# Nanobody design against a nucleotide pyrophosphohydrolase

The target was a nucleotide pyrophosphohydrolase from unclassified Candidatus Epulonipiscium, possibly a single domain of it.

Target sequence: MNEDIIEVRNDLINYLPKLEKGLTSILNKFKNEKESKAFSELTDALEGFTWILNVTQIIEPDLIDIFEFNEILETLLDAIENKDIETISDVIEFELIDLVIQWQEELETEE

Starting nanobody (numbered sequentially along the chain): QVQLVESGGGSVQAGGSLRLSCVASGDTLYIVRIGWFRQAPGKEREGVAALSLLIGITYYADSVKGRFTVSLDNAKNTVYLQMNSLKPEDTALYYCAAKDLLPDDDSPLGGYAYWGQGTQVTVSA

A model of the two together, with the target as the first chain:
Amino acid sequence: MNEDIIEVRNDLINYLPKLEKGLTSILNKFKNEKESKAFSELTDALEGFTWILNVTQIIEPDLIDIFEFNEILETLLDAIENKDIETISDVIEFELIDLVIQWQEELETEE
Amino acid sequence: QVQLVESGGGSVQAGGSLRLSCVASGDTLYIVRIGWFRQAPGKEREGVAALSLLIGITYYADSVKGRFTVSLDNAKNTVYLQMNSLKPEDTALYYCAAKDLLPDDDSPLGGYAYWGQGTQVTVSA
Repeated sequence: MNEDIIEVRNDLINYLPKLEKGLTSILNKFKNEKESKAFSELTDALEGFTWILNVTQIIEPDLIDIFEFNEILETLLDAIENKDIETISDVIEFELIDLVIQWQEELETEE
Repeated sequence: QVQLVESGGGSVQAGGSLRLSCVASGDTLYIVRIGWFRQAPGKEREGVAALSLLIGITYYADSVKGRFTVSLDNAKNTVYLQMNSLKPEDTALYYCAAKDLLPDDDSPLGGYAYWGQGTQVTVSA
């Protein structure tokens, strides 16, 4: 494995727990009526997911089911546009956090 | 490490235009956003505009919407801030900053880790 690919793979492994923690923080902010901060952090999380998509296509092309993930993103983006906090929270809690945990587990087993 | 260098500042009369440049160098793999900030004397630094490099979305402060435009030239690793219809209220030291996805601290979603030294914009009445 190329040394640059190994370094990016390790950075991905180190990032995923941070993204999981960030998603949990977003949920807590929606529950505590800190909606403006929650929406700002959600934008930050979207940049993280896009970075993950870009790097995994190079270093772990089979990790992410692109079609399933794009459906989740479309639901999320529609909910953001409508400020549908209940749907946003459900997608984060029951779709996105589970995916991030799954990606962490899969990356660990390929060593 | 990422280095940012601003240029293009100067003095203009109200109604004029300036284009600021922010040149990024170094290891930019983890840079996900470039933001423009400004600070007038005696005031807190404020966000002016930003460009999400991966998503392509731009953000503007209400005070500059319709007058300022942020853009990217990938070939030159340069982000521009085009400032049109300048007002005396736009007088400030302008900074570019880069949001790092993986900062050294425990920030879970990233933060602006790299800052330029700034370029002065002065708009006279």

All structures and binding effects here are computational predictions, with no experimental measurements behind them.

## L109Q

In the binder's CDR3, L109 lay against target G22, E41 and D44. With glutamine there, predicted binding was unchanged. Q109 made no lasting contact, while binder L101 picked up target G48. The leucine's contacts appeared dispensable, but the starting sequence remained the working design.

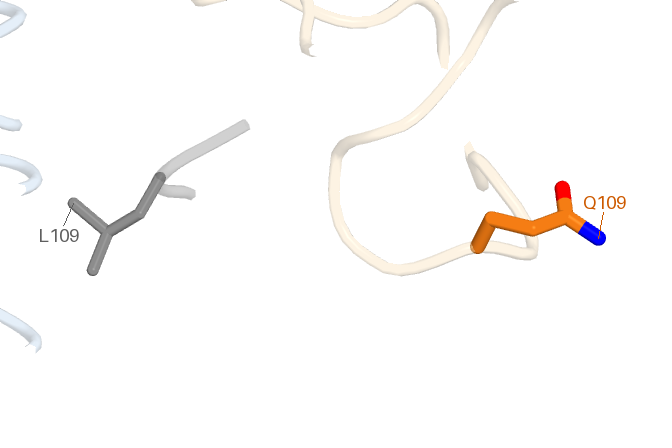
L109Q, with the old binder overlaid on the new pose, the old side chain gray and the new orange; target residues, blue in close-ups, are too distant to appear. Only one of the repeated predictions is pictured each time, with dashes for its possible hydrogen bonds; the description keeps to bonds found in a majority of the models.

## L102M

This mutation replaced CDR3 residue L102, which rested on target D11 and Y15. It was predicted to be harmless, though no improvement, and was not kept. Methionine reached the same residues, suggesting that another flexible hydrophobic side chain could do the job.

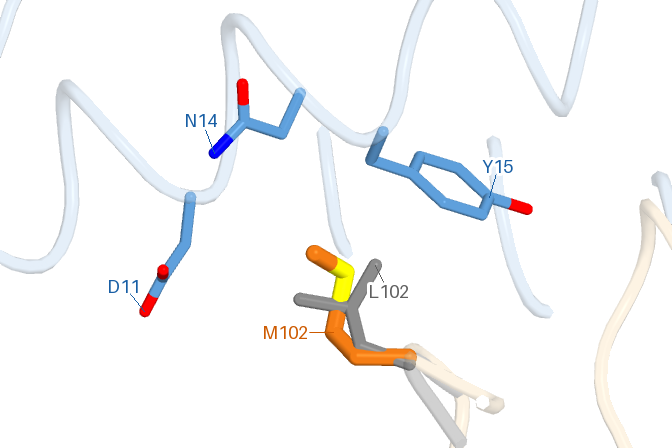
L102M beside target D11, N14 and Y15.

## Y30F and P103I

Y30 in CDR1 hydrogen-bonded to target D11 and lay against both D11 and W51, while P103 in CDR3 grazed target K18. Predicted binding stayed level, so neither mutation was adopted.

F30 retained the packing without the hydrogen bond, and I103 had no stable contact. Binder L101 gained target G48, and the backbone of binder L102 bonded to target K18. The ring at position 30 may matter more than its hydroxyl, although these gains could have masked a loss.

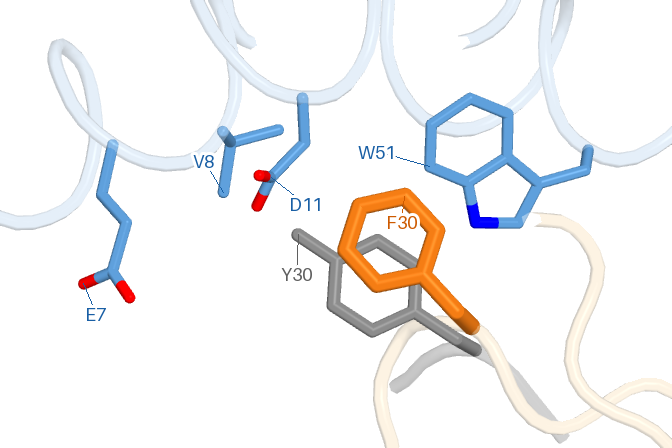
Y30F with target E7, V8, D11 and W51.

## V32R and L101Y

V32 in CDR1 touched target E47, and L101 in CDR3 sat against target Y15 and W51. The double variant greatly underperformed in silico and was dropped. It could not be placed reliably on the target, leaving no contacts to interpret. Both replacements were larger and may have crowded the interface, but neither was tested alone.

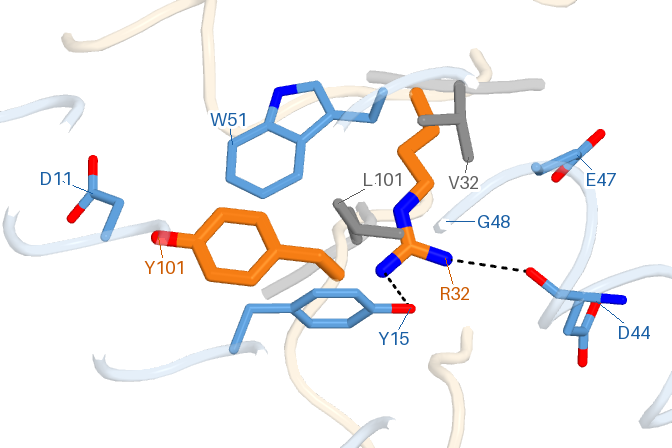
V32R and L101Y with target D11, Y15, D44, E47, G48 and W51.

## Y59F

Y59 in CDR2 made only marginal contact with target T43. Removing its hydroxyl improved predicted binding, and this variant became the working design. F59 settled against T43, plausibly because a plain ring could approach the threonine's methyl group without burying a polar hydroxyl.

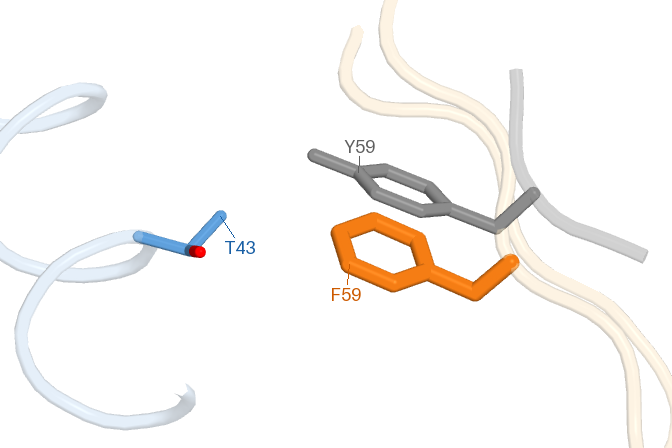
Y59F next to target T43.

## L54N and S107R

L54 in CDR2 leaned on target T50 and W51, whereas S107 in CDR3 had no persistent partner. The variant was predicted to bind more tightly, and both mutations were carried forward.

Binder N54 kept T50, gave up W51 and hydrogen-bonded to the backbone of target E47. R107 made no stable contact, though its charge might have suited this acidic target at a distance. Either mutation could have supplied the gain.

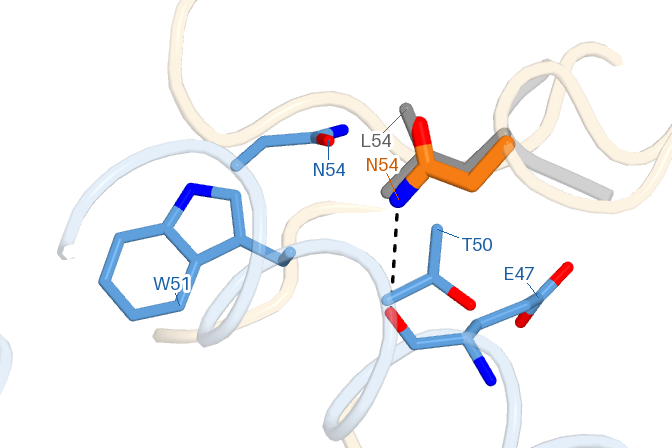
L54N with target E47, T50, W51 and N54.

## N54Q, F59I and P108K

Binder N54 engaged target T50 and the E47 backbone, F59 covered target T43, and P108 in CDR3 lay against target K18. Together the mutations left predicted binding unchanged, and the working design stood.

Q54 kept T50 but hydrogen-bonded to the target's N54 instead of E47. I59 and K108 had no lasting contacts. Binder L29 gained target V55, while binder I55 lost target E47. Gains may have offset losses, and the bond to the E47 backbone did not appear essential.

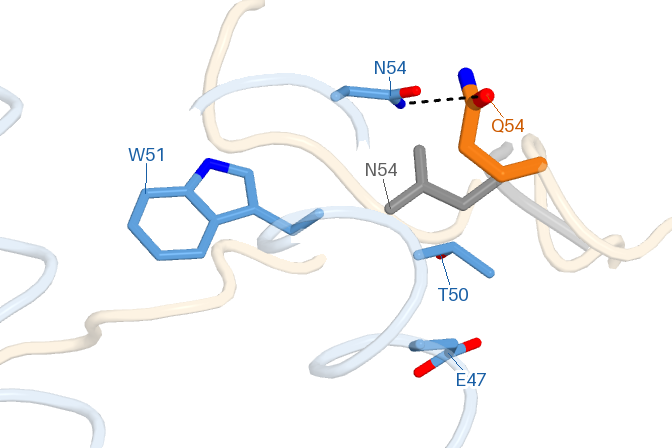
N54Q with target E47, T50, W51 and N54.

## L101K

Lysine replaced the CDR3 leucine that contacted target Y15 and W51. Predicted binding was reduced, so leucine stayed. K101 held Y15 but lost W51, and binder I55 lost target E47. New contacts from binder L29 and Y30 to target V55 and V8, respectively, did not compensate. A charged tip was probably a poor match for this aromatic patch, even on an acidic protein.

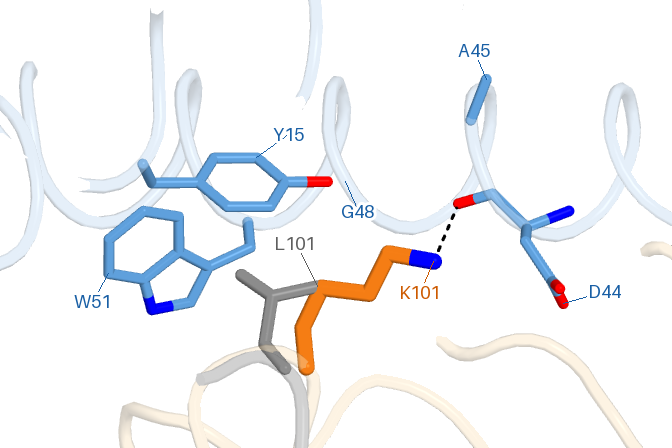
L101K with target Y15, D44, A45, G48 and W51.

## L102F, P103S and D106T

In CDR3, L102 rested on target D11 and Y15, P103 brushed target K18, and D106 had no regular partner. This variant outperformed the working design in silico and replaced it.

F102 and S103 kept their predecessors' contacts. T106 lay against target E41 and made a backbone hydrogen bond to target S40. Binder D104 formed a salt bridge with target K18, and binder I57 reached target T43, while binder K99 lost its salt bridges to target D44 and E47. Removing a proline, and a negative charge near E41, may have let the loop settle differently, but no single mutation could be credited.

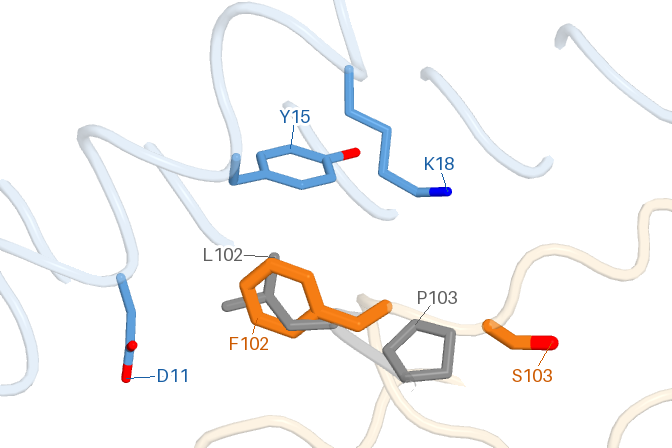
L102F and P103S with target D11, Y15 and K18.

## S52T and I57R

In CDR2, S52 touched and hydrogen-bonded to target E47, and I57 sat against target T43. The pair was predicted to be harmful and was discarded. T52 still touched E47 but lost the hydrogen bond, perhaps because its extra methyl turned the hydroxyl away. R57 traded packing for a hydrogen bond to T43. Either change could explain the decline.

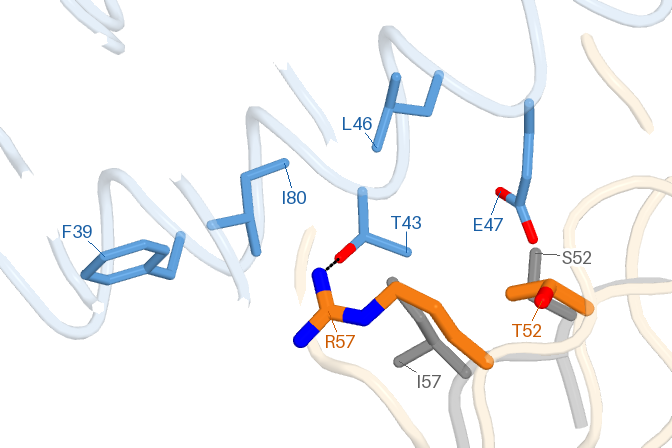
S52T and I57R with target F39, T43, L46, E47 and I80.

## I55Y, F59T and L101S

Binder I55 in CDR2 contacted target L46, F59 contacted T43, and L101 contacted Y15 and W51. Predicted binding fell sharply, and none of the mutations was retained. The model found no dependable binding arrangement. Making several hydrophobic contact residues more polar at once was a likely cause, though their individual effects were unresolved.

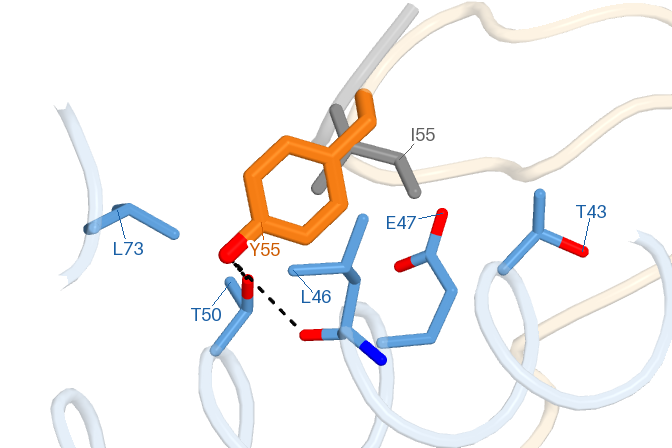
I55Y with target T43, L46, E47, T50 and L73.

## P108Y

In the working design, CDR3 residue P108 now only skimmed target S40. The tyrosine variant was predicted to bind much more weakly and was set aside.

Y108 found no stable partner. Binder I57 lost target T43, D104 lost its salt bridge to K18, and T106 lost its bond to S40, although binder K99 regained target D44. The proline may have helped shape the loop, or tyrosine may have been too bulky. Lysine had been tolerated here, but in an earlier loop sequence and alongside other mutations.

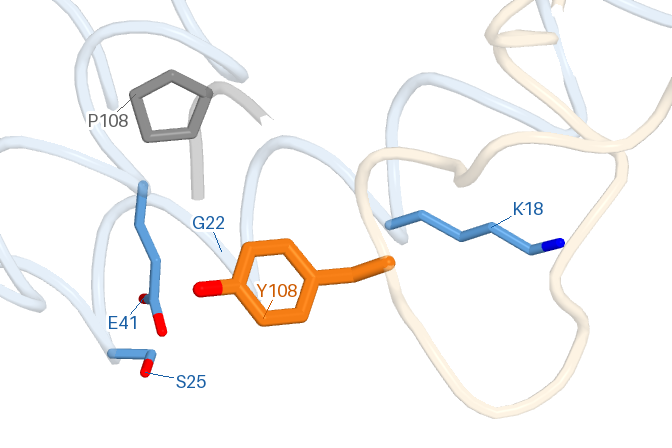
P108Y with target K18, G22, S25 and E41, the old binder overlaid on the new pose.

## I57R, S103P and T106D

This variant put arginine in place of I57, which touched target T43. It also restored the starting residues at S103, which grazed target K18, and T106, which engaged target S40 and E41. It underperformed by a wide margin in silico and was not kept.

R57 only brushed target L46, P103 and D106 had no lasting contacts, and binder D104 lost target K18. Binder K99 recovered its salt bridges to target D44 and E47, and binder R33 lay against E47. F102 alone evidently could not sustain the earlier gain in this setting, but I57R obscured the cost of the reversions.

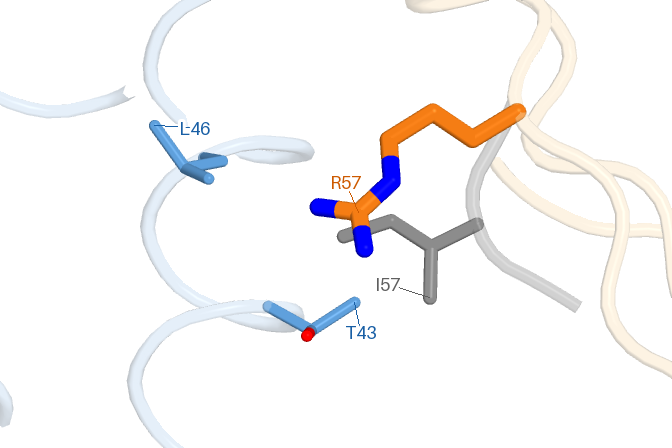
I57R with target T43 and L46.

## Y30K

Lysine replaced the CDR1 tyrosine that hydrogen-bonded to target D11 and covered D11 and W51. The mutation was predicted to be very harmful, so Y30 stayed.

K30 made only glancing contact with those residues and formed no salt bridge to D11. Binder I57 and T106 lost their contacts, while R33 and K99 made the same gains as in the previous variant. Since phenylalanine had been tolerated, loss of the aromatic ring was the likely problem.

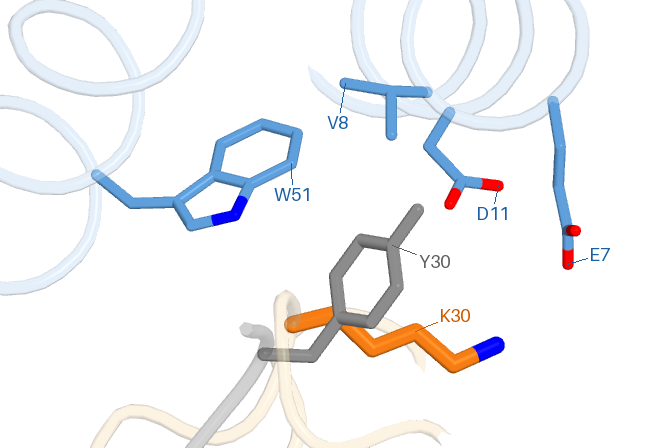
Y30K with target E7, V8, D11 and W51.

## L101I

Binder L101, against target Y15 and W51, was exchanged for its isomer. Predicted binding was unchanged, and the working design kept leucine. I101 preserved both contacts, suggesting that hydrophobicity and size mattered more here than the position of the branch.

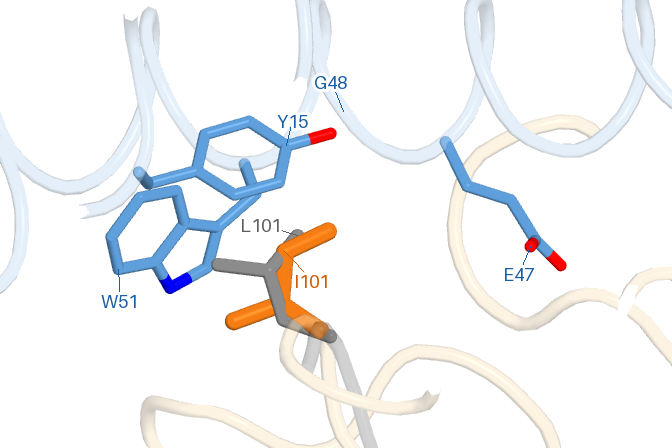
L101I with target Y15, E47, G48 and W51.

## S103G and D105K

In CDR3, S103 lightly touched target K18 and D105 lightly touched target D44. The variant was predicted to bind more weakly and was not adopted.

Neither new residue held a contact, despite the chance for lysine to pair with D44. Binder I57 and T106 lost their partners, while F102 gained target N14 and K99 again bridged to target D44 and E47. Glycine's flexibility or the charge reversal may have unsettled the loop.

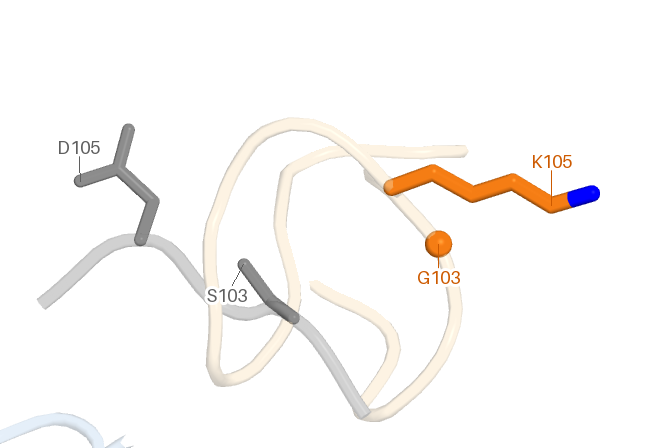
S103G and D105K, with the old binder overlaid on the new pose and no target residue near enough to draw.

## Y30N, N54H and L101F

Binder Y30 engaged target D11 and W51, and L101 engaged target Y15 and W51. Binder N54 by now only grazed target T50 and the target's own N54. Predicted binding was greatly reduced, and the mutations were dropped. No trustworthy complex emerged. Losing the ring at position 30 would fit the Y30K result, but the other mutations may also have contributed.

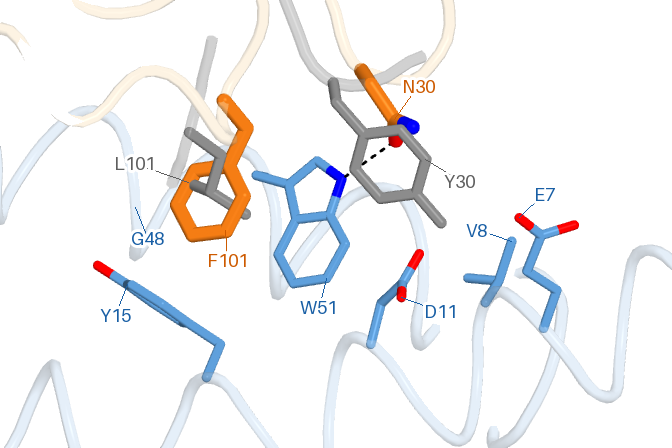
Y30N and L101F with target E7, V8, D11, Y15, G48 and W51.

## Final design

The best design carried L54N, Y59F, L102F, P103S, D106T and S107R. It far outperformed the starting nanobody in silico, and its interface was modelled with confidence.

Final sequence: QVQLVESGGGSVQAGGSLRLSCVASGDTLYIVRIGWFRQAPGKEREGVAALSLNIGITFYADSVKGRFTVSLDNAKNTVYLQMNSLKPEDTALYYCAAKDLFSDDTRPLGGYAYWGQGTQVTVSA

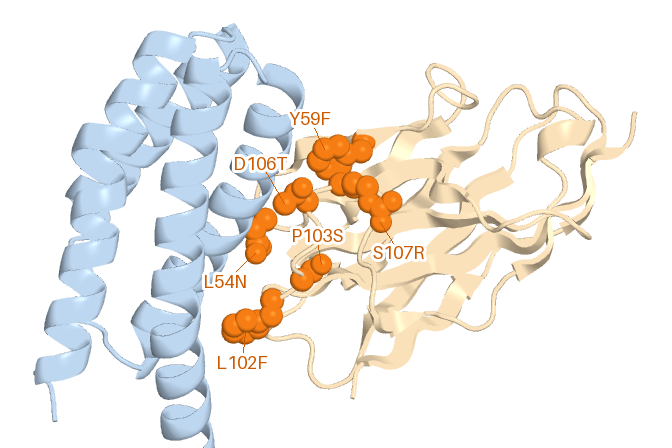
The final complex, with the target pale blue, the binder pale orange and side chains that differ from the start shown as orange spheres.

## What the target wants from a binder

The predictions favored hydrophobic cover for the helical surface around target D11, Y15 and W51. That meant an aromatic ring at binder position 30, leucine or isoleucine at 101, and phenylalanine at 102, where leucine and methionine had also served. Binder L29 added contacts with target V8 and V55 and a backbone hydrogen bond to W51.

Target T43 and L46 were met by nonpolar binder residues I55, I57 and F59, with phenylalanine preferred over tyrosine at 59. Target E47 took a hydrogen bond from binder S52 and packing from V32, while binder R33 formed salt bridges to both D44 and E47. In CDR3, the favored combination included S103, D104 paired with target K18, T106 against target S40 and E41, and P108.

The predictions argued against lysine at 30 or 101, tyrosine at 108 and, less directly, arginine at 57. Adding positive charge was no dependable route to this acidic target. The salt bridges from binder K99 were absent in the best design and returned in several poorer variants, so preserving the hydrophobic contacts and the CDR3 arrangement appeared to matter more.